# A helical minibinder against an actinomycete response regulator domain

The target is a response regulatory domain-containing protein from Actinomycetes, and the sequence used may cover only one of its domains.

Target sequence: MSASVLIVEDDVQIARALLVNLRARGYRTLHAATGVQCLQLAADEHPDVVLLDLGLPDLEGGEVIDGIRGWSTMPIIVVSARHDSHSKVDALDRGADDFVTKPFAMDELLARLRAALRRALPDPRHAVVETSDGRLRVIPQGIVRRFQSQPRAD

The site has two sides. One is a helical face bearing Gln13, Ile14, Arg16, Ala17, Val20, Asn21, Ala24 and Arg25. The other is the loop from Lys102 to Ala105, followed by the helical residues Met106 and Asp107.

The binder has 70 residues and begins without a reliable placement on the target.

Starting sequence: SEDVAGLTLDELIRYAVDRHMEIERGGDAEEAADAVNRIVDSYFSAHPELMSPDNPAYYEVQSRIFEELQ

A model of the two together, with the target as the first chain:
């Protein structure tokens, strides 16, 4: 079963470049041009990873991250033209898993995508596991999302 | 790697398509796609003026190469 990638990008040329590169490598692709479409497709289609542009026309990227994190731990890689450390830190603090600055080398983005899929926490409907031979599998896990308390030092 | 820095964008696209076809003929389609990305990324590393958020050349080149291979 090939992994699915939700591309969230309103720039047609960037979205097309991502789509053709991902398809060439066997990924299934979904595309949203707005934050609202992203939230709808994420909930309806349960992609294995989201590539999220912060420069969306309708919602701030942080709102999109928050919306997904309300119900899912699916990997989110932010792809943004902004270099400032405030934007990067804010995205990561809200739950993004990685941040890539435009313009990006396609090989670097693809490597980060593979890494995110390897480290993914279970989606309520999917789990990604690495077998002893290094392959990644997507396994249906039902609708239950695990919520674990973390040790705290007081 | 190869000196592609002196090519025009049209020459770059032709070179990458030809290289992809050569490797794919050897039976490794994923390596062929990886070779395209290395060629294109090498070119744009040598032309940092073309790597701007306001300039779609990088993404257009990527799209044109893979569309030609369809």
């Amino acid at each position: 079963m090939s992994a699915s990638v939700l591309i969230v990008e309103d720039d047609v040329q960037i979205a097309r470049a991502l789509l053709v590169n991902l398809r060439a490598r066997g990924y299934r692709t979904l595309h949203a041009a707005t934050g609202v479409q992203c939230l709808q497709l994420a909930a309806d289609e349960h992609p294995d990873v989201v590539l999220l542009d912060l420069g969306l026309p309708d919602l701030e990227g942080g709102e999109v991250i928050d919306g997904i994190r309300g119900w899912s731990t699916m990997p989110i890689i932010v792809v943004s033209a902004r270099h400032d450390s405030h934007s990067k830190v804010d995205a990561l603090d809200r739950g993004a898993d990685d941040f890539v600055t435009k313009p990006f080398a396609m090989d670097e983005l693809l490597a980060r995508l593979r890494a995110a899929l390897r480290r993914a926490l279970p989606d309520p409907r999917h789990a990604v596991v690495e077998t002893s031979d290094g392959r990644l599998r997507v396994i249906p896990q039902g609708i239950v999302r695990r919520f674990q308390s973390q040790p705290r030092a007081d | 790697s190869e000196d592609v820095a002196g090519l025009t964008l049209d020459e770059l696209i032709r070179y990458a398509v030809d290289r992809h076809m050569e490797i794919e003929r050897g039976g490794d389609a994923e390596e062929a796609a990886d070779a395209v990305n290395r060629i294109v990324d090498s070119y744009f590393s040598a032309h940092p003026e073309l790597m701007s958020p306001d300039n779609p050349a990088y993404y257009e080149v990527q799209s044109r190469i893979f569309e030609e291979l369809q």

All structures and binding outcomes here are computational estimates, and none has been measured. Each variant is compared with the parent sequence, meaning the best design up to that point.

## The binder's second helix and its surroundings

The first variant combines D34Y and N37D in helix 2 with P53H in a loop. With the parent unplaced, the old residues have no assignable partners. The combination is predicted to impair binding. This variant also lacks a dependable pose, so contacts offer no explanation, and the starting sequence stays.

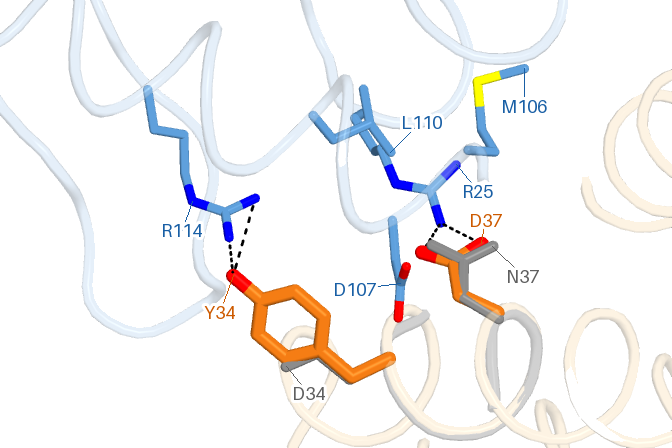
N37D and D34Y in an overlay near the target's Arg25, Met106 and Asp107, with old side chains gray, new ones orange and target residues blue. The close-ups each come from a single predicted structure, whose polar contacts are dashed; the text follows the consensus of the predictions, so the two can differ.

N37M replaces the same unplaced Asn37, this time alone. It is predicted to improve binding greatly. The binder now has a defined position, with Met37 resting against the target's Asn21 and Met106. A flexible, nonpolar side chain probably helps by covering surface between the two sides of the site. This variant becomes the parent sequence.

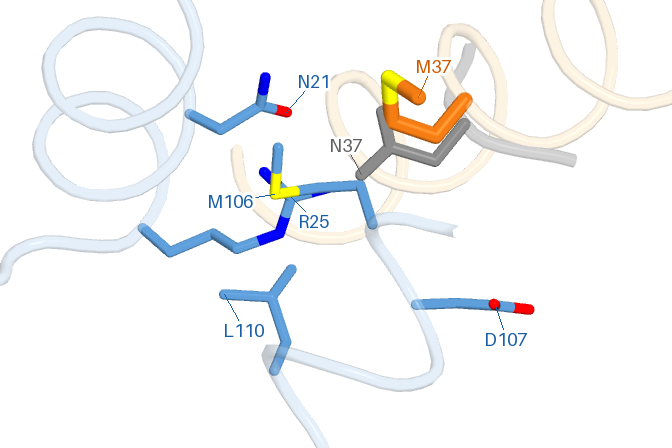
N37M beside the target's Asn21, Arg25 and Met106.

The next variant joins D34N and D41V with Y59W in helix 3. In the parent, Asp34 forms a salt bridge with the target's Arg25, Asp41 lies near the like-charged Asp107, and Tyr59 lies against the target's Gln13, Ile14 and Ala17. Together the changes are predicted to destabilize the complex severely. No trustworthy pose remains. Neutralizing Asp34 or crowding the space around Tyr59 could be responsible, but the effects cannot be separated.

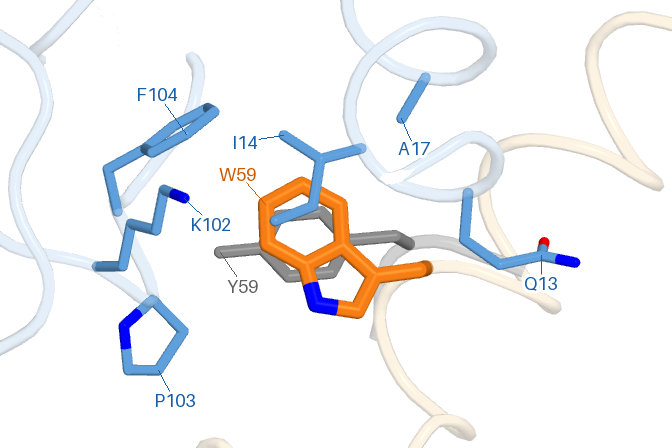
Y59W in an overlay with the target's Gln13, Ile14, Ala17 and Phe104.

A33L enlarges a helix 2 alanine that touches the target's Arg25 and hydrogen-bonds to it through the backbone. The change is predicted to impair binding. Leu33 meets the target's Ala24 instead, while the binder loses the Asp34 salt bridge and the contacts of Glu60 with the target's Gln13 and Gln62 with its Ala17. Such scattered losses suggest that, in this parent, the extra bulk shifts the whole binder.

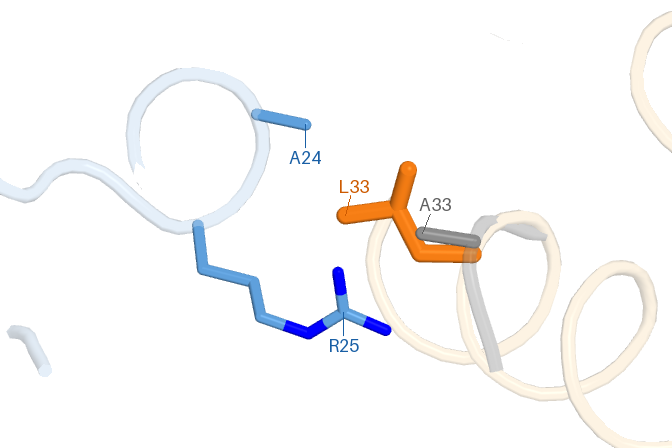
A33L next to the target's Ala24 and Arg25.

## Facing the target's loop and Arg25

Y58E changes a helix 3 tyrosine that only grazes the target's Phe104, Ala105 and Met106. This single change is predicted to impair binding severely. The binder can no longer be placed with confidence. The parent's light contacts do not explain so large an effect, although a carboxylate may be costly to bury beside these nonpolar residues, and the ring may support the binder's own fold.

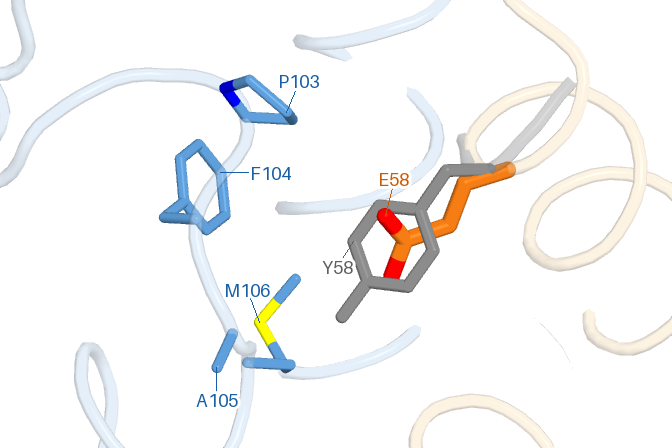
Y58E in an overlay with the target's Phe104, Ala105 and Met106.

A33R returns to the alanine that lies against the target's Arg25 and bonds to it through the backbone. The variant is predicted to destabilize the complex greatly. Arg33 touches the target's Ala24, and the Asp34 salt bridge disappears, along with Tyr59's contact with the target's Gln13 and Gln62's with its Ala17. Positive charge beside Arg25 plausibly adds repulsion to the difficulty of fitting a larger side chain.

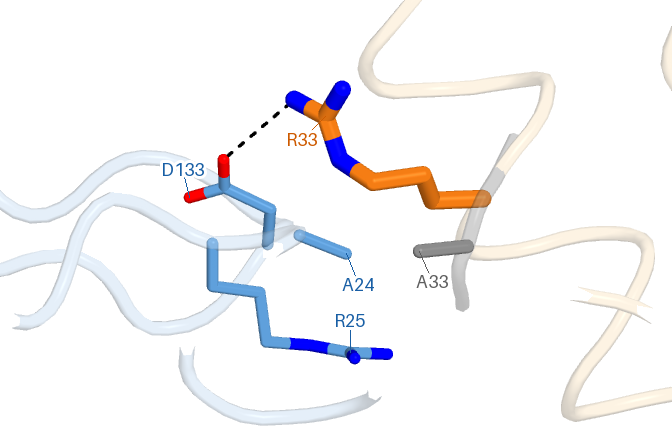
A33R near the target's Ala24 and Arg25.

M37T is paired with the loop change M51F. Beforehand, Met37 contacts the target's Asn21 and Met106, and Met51 contacts its Pro103. The pair is predicted to improve binding. Thr37 hydrogen-bonds to the target's Arg25 and sits against Met106 and Asp107, while Phe51 covers both Pro103 and Phe104. The binder's Gln62 gains the target's Met106 but leaves Ala17, and Tyr59 leaves Gln13. Threonine offers a hydroxyl and a methyl to a mixed surface, and an aromatic ring suits proline and phenylalanine, so either may contribute. Both changes enter the parent sequence.

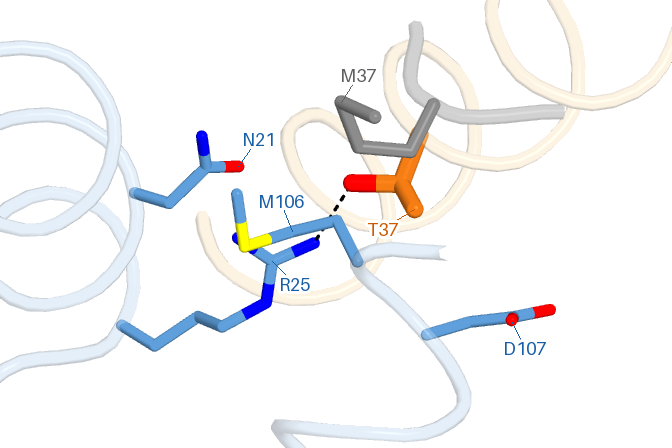
M37T among the target's Asn21, Arg25, Met106 and Asp107.

D41E and S63H alter the aspartate near the target's Asp107 and a helix 3 serine that hydrogen-bonds to the backbone of the target's Ala17. This variant is predicted to impair binding. Glu41 reaches the target's Ala105 and bonds to the Met106 backbone, yet its charge remains near Asp107. His63 leans on the target's Arg16, which loses its salt bridge to the binder's Glu67. The new contacts apparently do not repay the polar interactions given up.

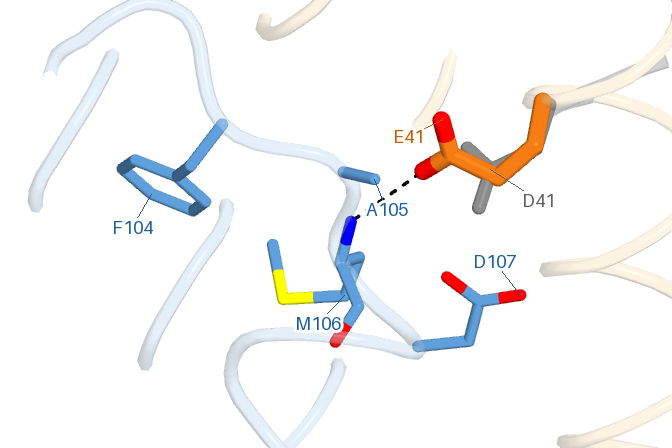
D41E beside the target's Ala105, Met106 and Asp107.

## Across the middle of the interface

T37M, Q62Y and E68R come together. Thr37 bonds to the target's Arg25 and touches Met106 and Asp107, Gln62 bonds to the target's Asn21 and touches Met106, and Glu68 has no persistent partner. The set is predicted to destabilize the complex. Met37 contacts the target's Met106, Asp107 and Leu110, and Tyr62 its Ala17, Asn21 and Met106, but neither keeps the hydrogen bond. The binder's Ala33 also loses its packing against Arg25, and Glu67 its salt bridge. Broader packing seems a poor exchange for these interactions.

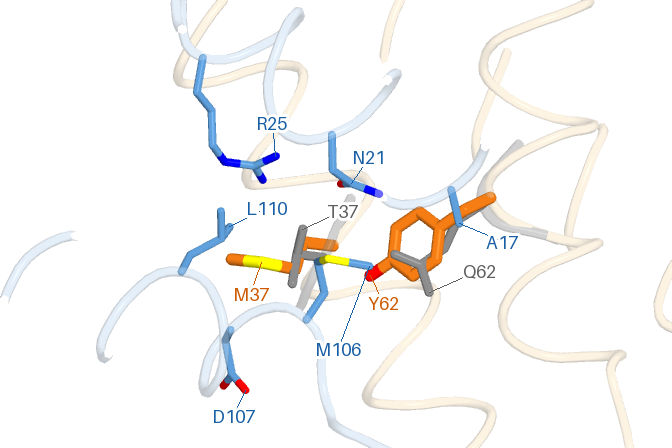
T37M and Q62Y with the target's Ala17, Asn21, Arg25 and Met106.

F51A and A57V change the ring covering the target's Pro103 and Phe104 and a helix 3 alanine with no lasting target contact. The pair is predicted to impair binding severely. The model no longer settles on a credible pose. Uncovering the target's nonpolar loop is the likelier cause, though a branched valine could also disturb the helix.

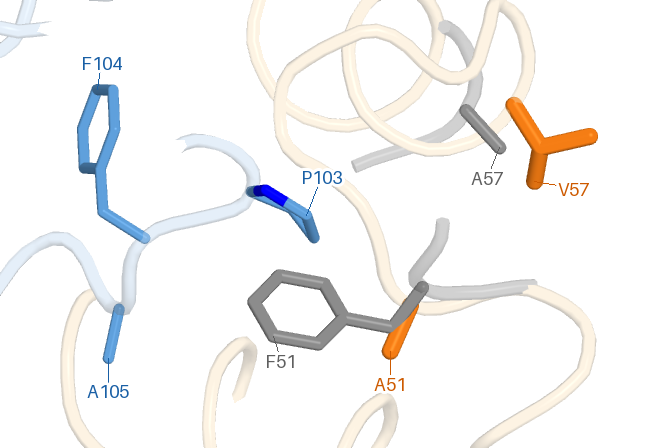
F51A and A57V in an overlay with the target's Pro103, Phe104 and Ala105.

E60D, Q62H and S63A all lie in helix 3, where the old residues hydrogen-bond to the target's Gln13, Asn21 and Ala17 backbone, respectively. Together they are predicted to impair binding. His62 preserves the bond to Asn21 and touches Ala17 and Met106, but Asp60 merely brushes Gln13, and Ala63 scarcely reaches the target's Arg16 and Val20. The smaller side chains may give up bonds without adding useful packing.

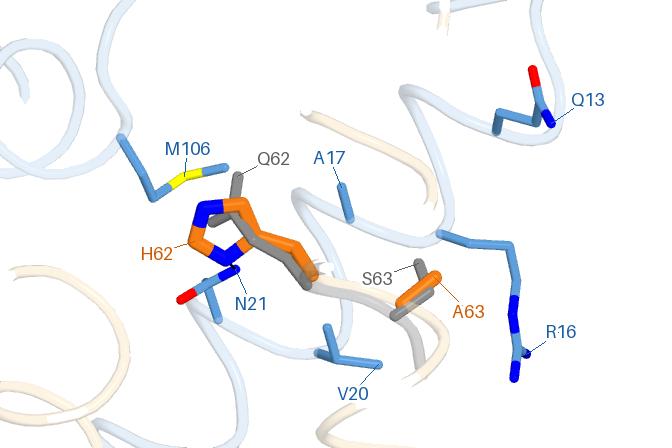
Q62H and S63A facing the target's Arg16, Ala17, Val20 and Asn21.

## Along the target's helical face

A33W, T37H and S63V replace two residues that bond to the target's Arg25 and the serine that bonds to its Ala17 backbone. The variant is predicted to destabilize the complex. Trp33 lies on the target's Ala24 and Arg25 without the backbone bond. His37 bonds to Asn21, Arg25 and Asp107 and touches Met106, and Val63 contacts Arg16 and Ala17. These contacts look reasonable, but the binder's Asp34 now approaches the target's Asp107, and that repulsion may help offset them.

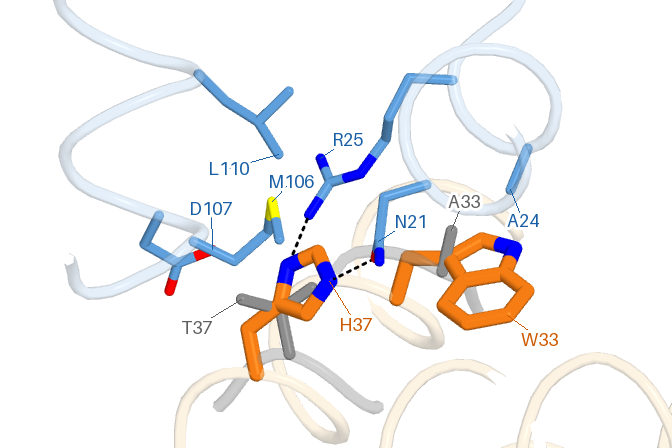
T37H and A33W near the target's Asn21, Ala24, Arg25 and Asp107.

In the variant with E30D, Y59S and F66Y, the old residues have differing roles. Glu30 skims the target's Arg25, Tyr59 nestles against its Ile14, Ala17 and Phe104, and Phe66 covers its Val20 and Ala24. The combination is predicted to impair binding greatly. No reliable placement survives. Serine probably leaves a gap where Tyr59 spans both sides of the site, and a hydroxyl at 66 may suit its nonpolar patch poorly, though neither change is tested alone.

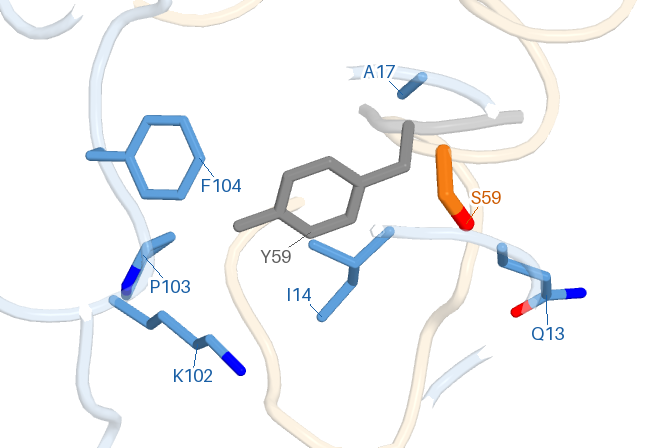
Y59S in an overlay with the target's Ile14, Ala17 and Phe104.

A33L, D41N and S63I act on the alanine against the target's Arg25, the aspartate near its Asp107 and the serine bonded to its Ala17 backbone. This set is predicted to stabilize the complex. Leu33 contacts Ala24 and Arg25 and keeps the backbone bond, Asn41 hydrogen-bonds to Asp107, and Ile63 spreads over the target's Gln13, Arg16 and Ala17. The Asp34 salt bridge is lost, as are the contacts of Thr37 with the target's Met106 and Pro56 with its Gln13.

Replacing repulsion with a hydrogen bond and extending the packing at 63 could each explain the gain. Since A33L alone is unfavorable in an earlier parent, leucine may depend on its surroundings or simply be carried by the other changes. All three pass into the parent sequence.

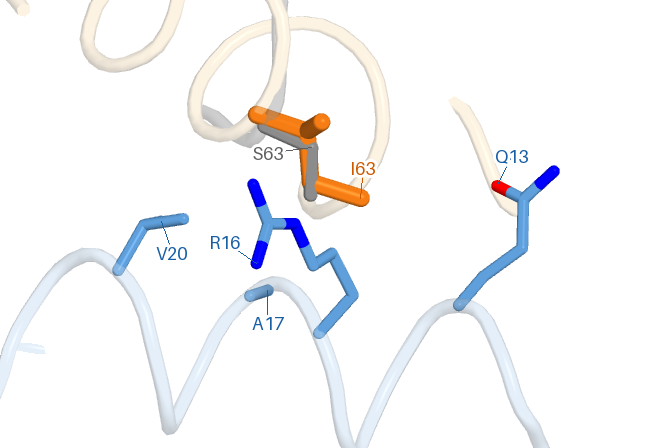
S63I against the target's Gln13, Arg16, Ala17 and Val20.

Q62A shortens the glutamine that bonds to the target's Asn21 and rests on Met106. The change is predicted to destabilize the complex greatly. Ala62 makes only faint contact with the target's Ala17, Val20 and Asn21. Glutamine probably serves as both polar partner and filler here, linking the two sides of the site.

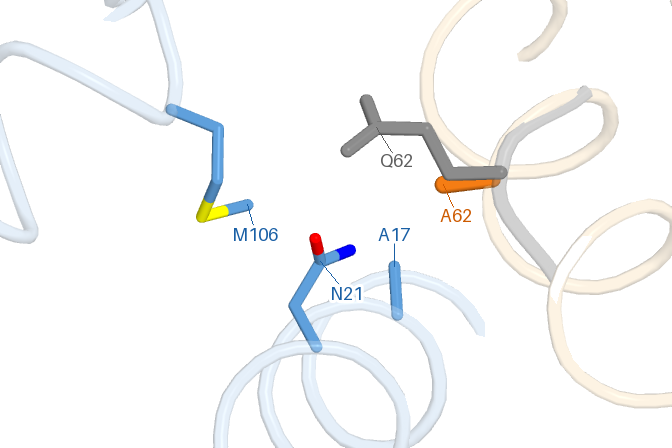
Q62A with the target's Ala17, Asn21 and Met106.

T37M, N41D and E60G replace the threonine bonded to the target's Arg25, the asparagine bonded to its Asp107 and a glutamate that now just grazes its Gln13. They are predicted to impair binding severely. Met37 touches the target's Met106 without bonding to Arg25, Asp41 restores negative charge beside Asp107, and Gly60 remains marginal. The lost bonds and renewed repulsion are plausible causes, and glycine may also loosen helix 3.

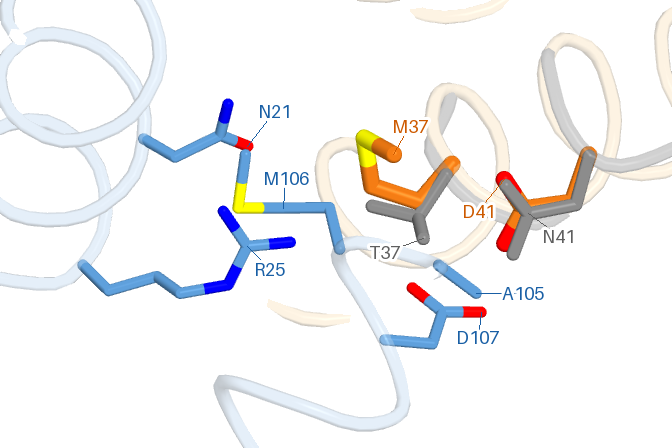
T37M and N41D near the target's Arg25, Met106 and Asp107.

## What the site asks of a binder

The best design carries A33L, N37T, D41N, M51F and S63I. It has a confidently modelled interface and is predicted to bind far better than the start.

Final sequence: SEDVAGLTLDELIRYAVDRHMEIERGGDAEEALDAVTRIVNSYFSAHPELFSPDNPAYYEVQIRIFEELQ

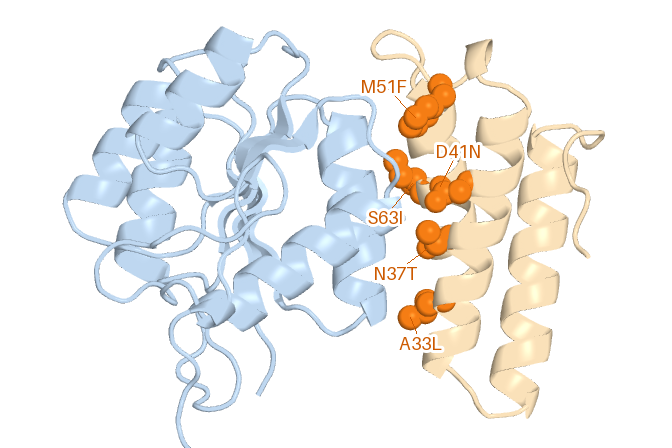
The whole final complex, with the target pale blue, the binder pale orange and side chains that differ from the start as orange spheres.

The predictions favor nonpolar coverage of both sides of the site. The binder's Phe51 and Pro53 meet the target's loop at Pro103, Tyr59 spans Ile14, Ala17 and Phe104, and Ile63 and Phe66 cover the helical face. Tyr58 bonds to the target's Met106 backbone and, like Gln62, is supported by a change made alone. Preferences at most other positions rest on combined changes.

Around this packing, the models favor well-placed polar groups: Gln62 for the target's Asn21, a compact threonine at 37 for Arg25, a neutral amide at 41 for Asp107, and Glu67 for Arg16. Leucine at 33 fits in the final setting, where its backbone bond to Arg25 survives. The predictions argue against arginine at 33, an acid at 58 or close to the target's Asp107, and small side chains in place of the binder's Phe51, Tyr59 or Gln62.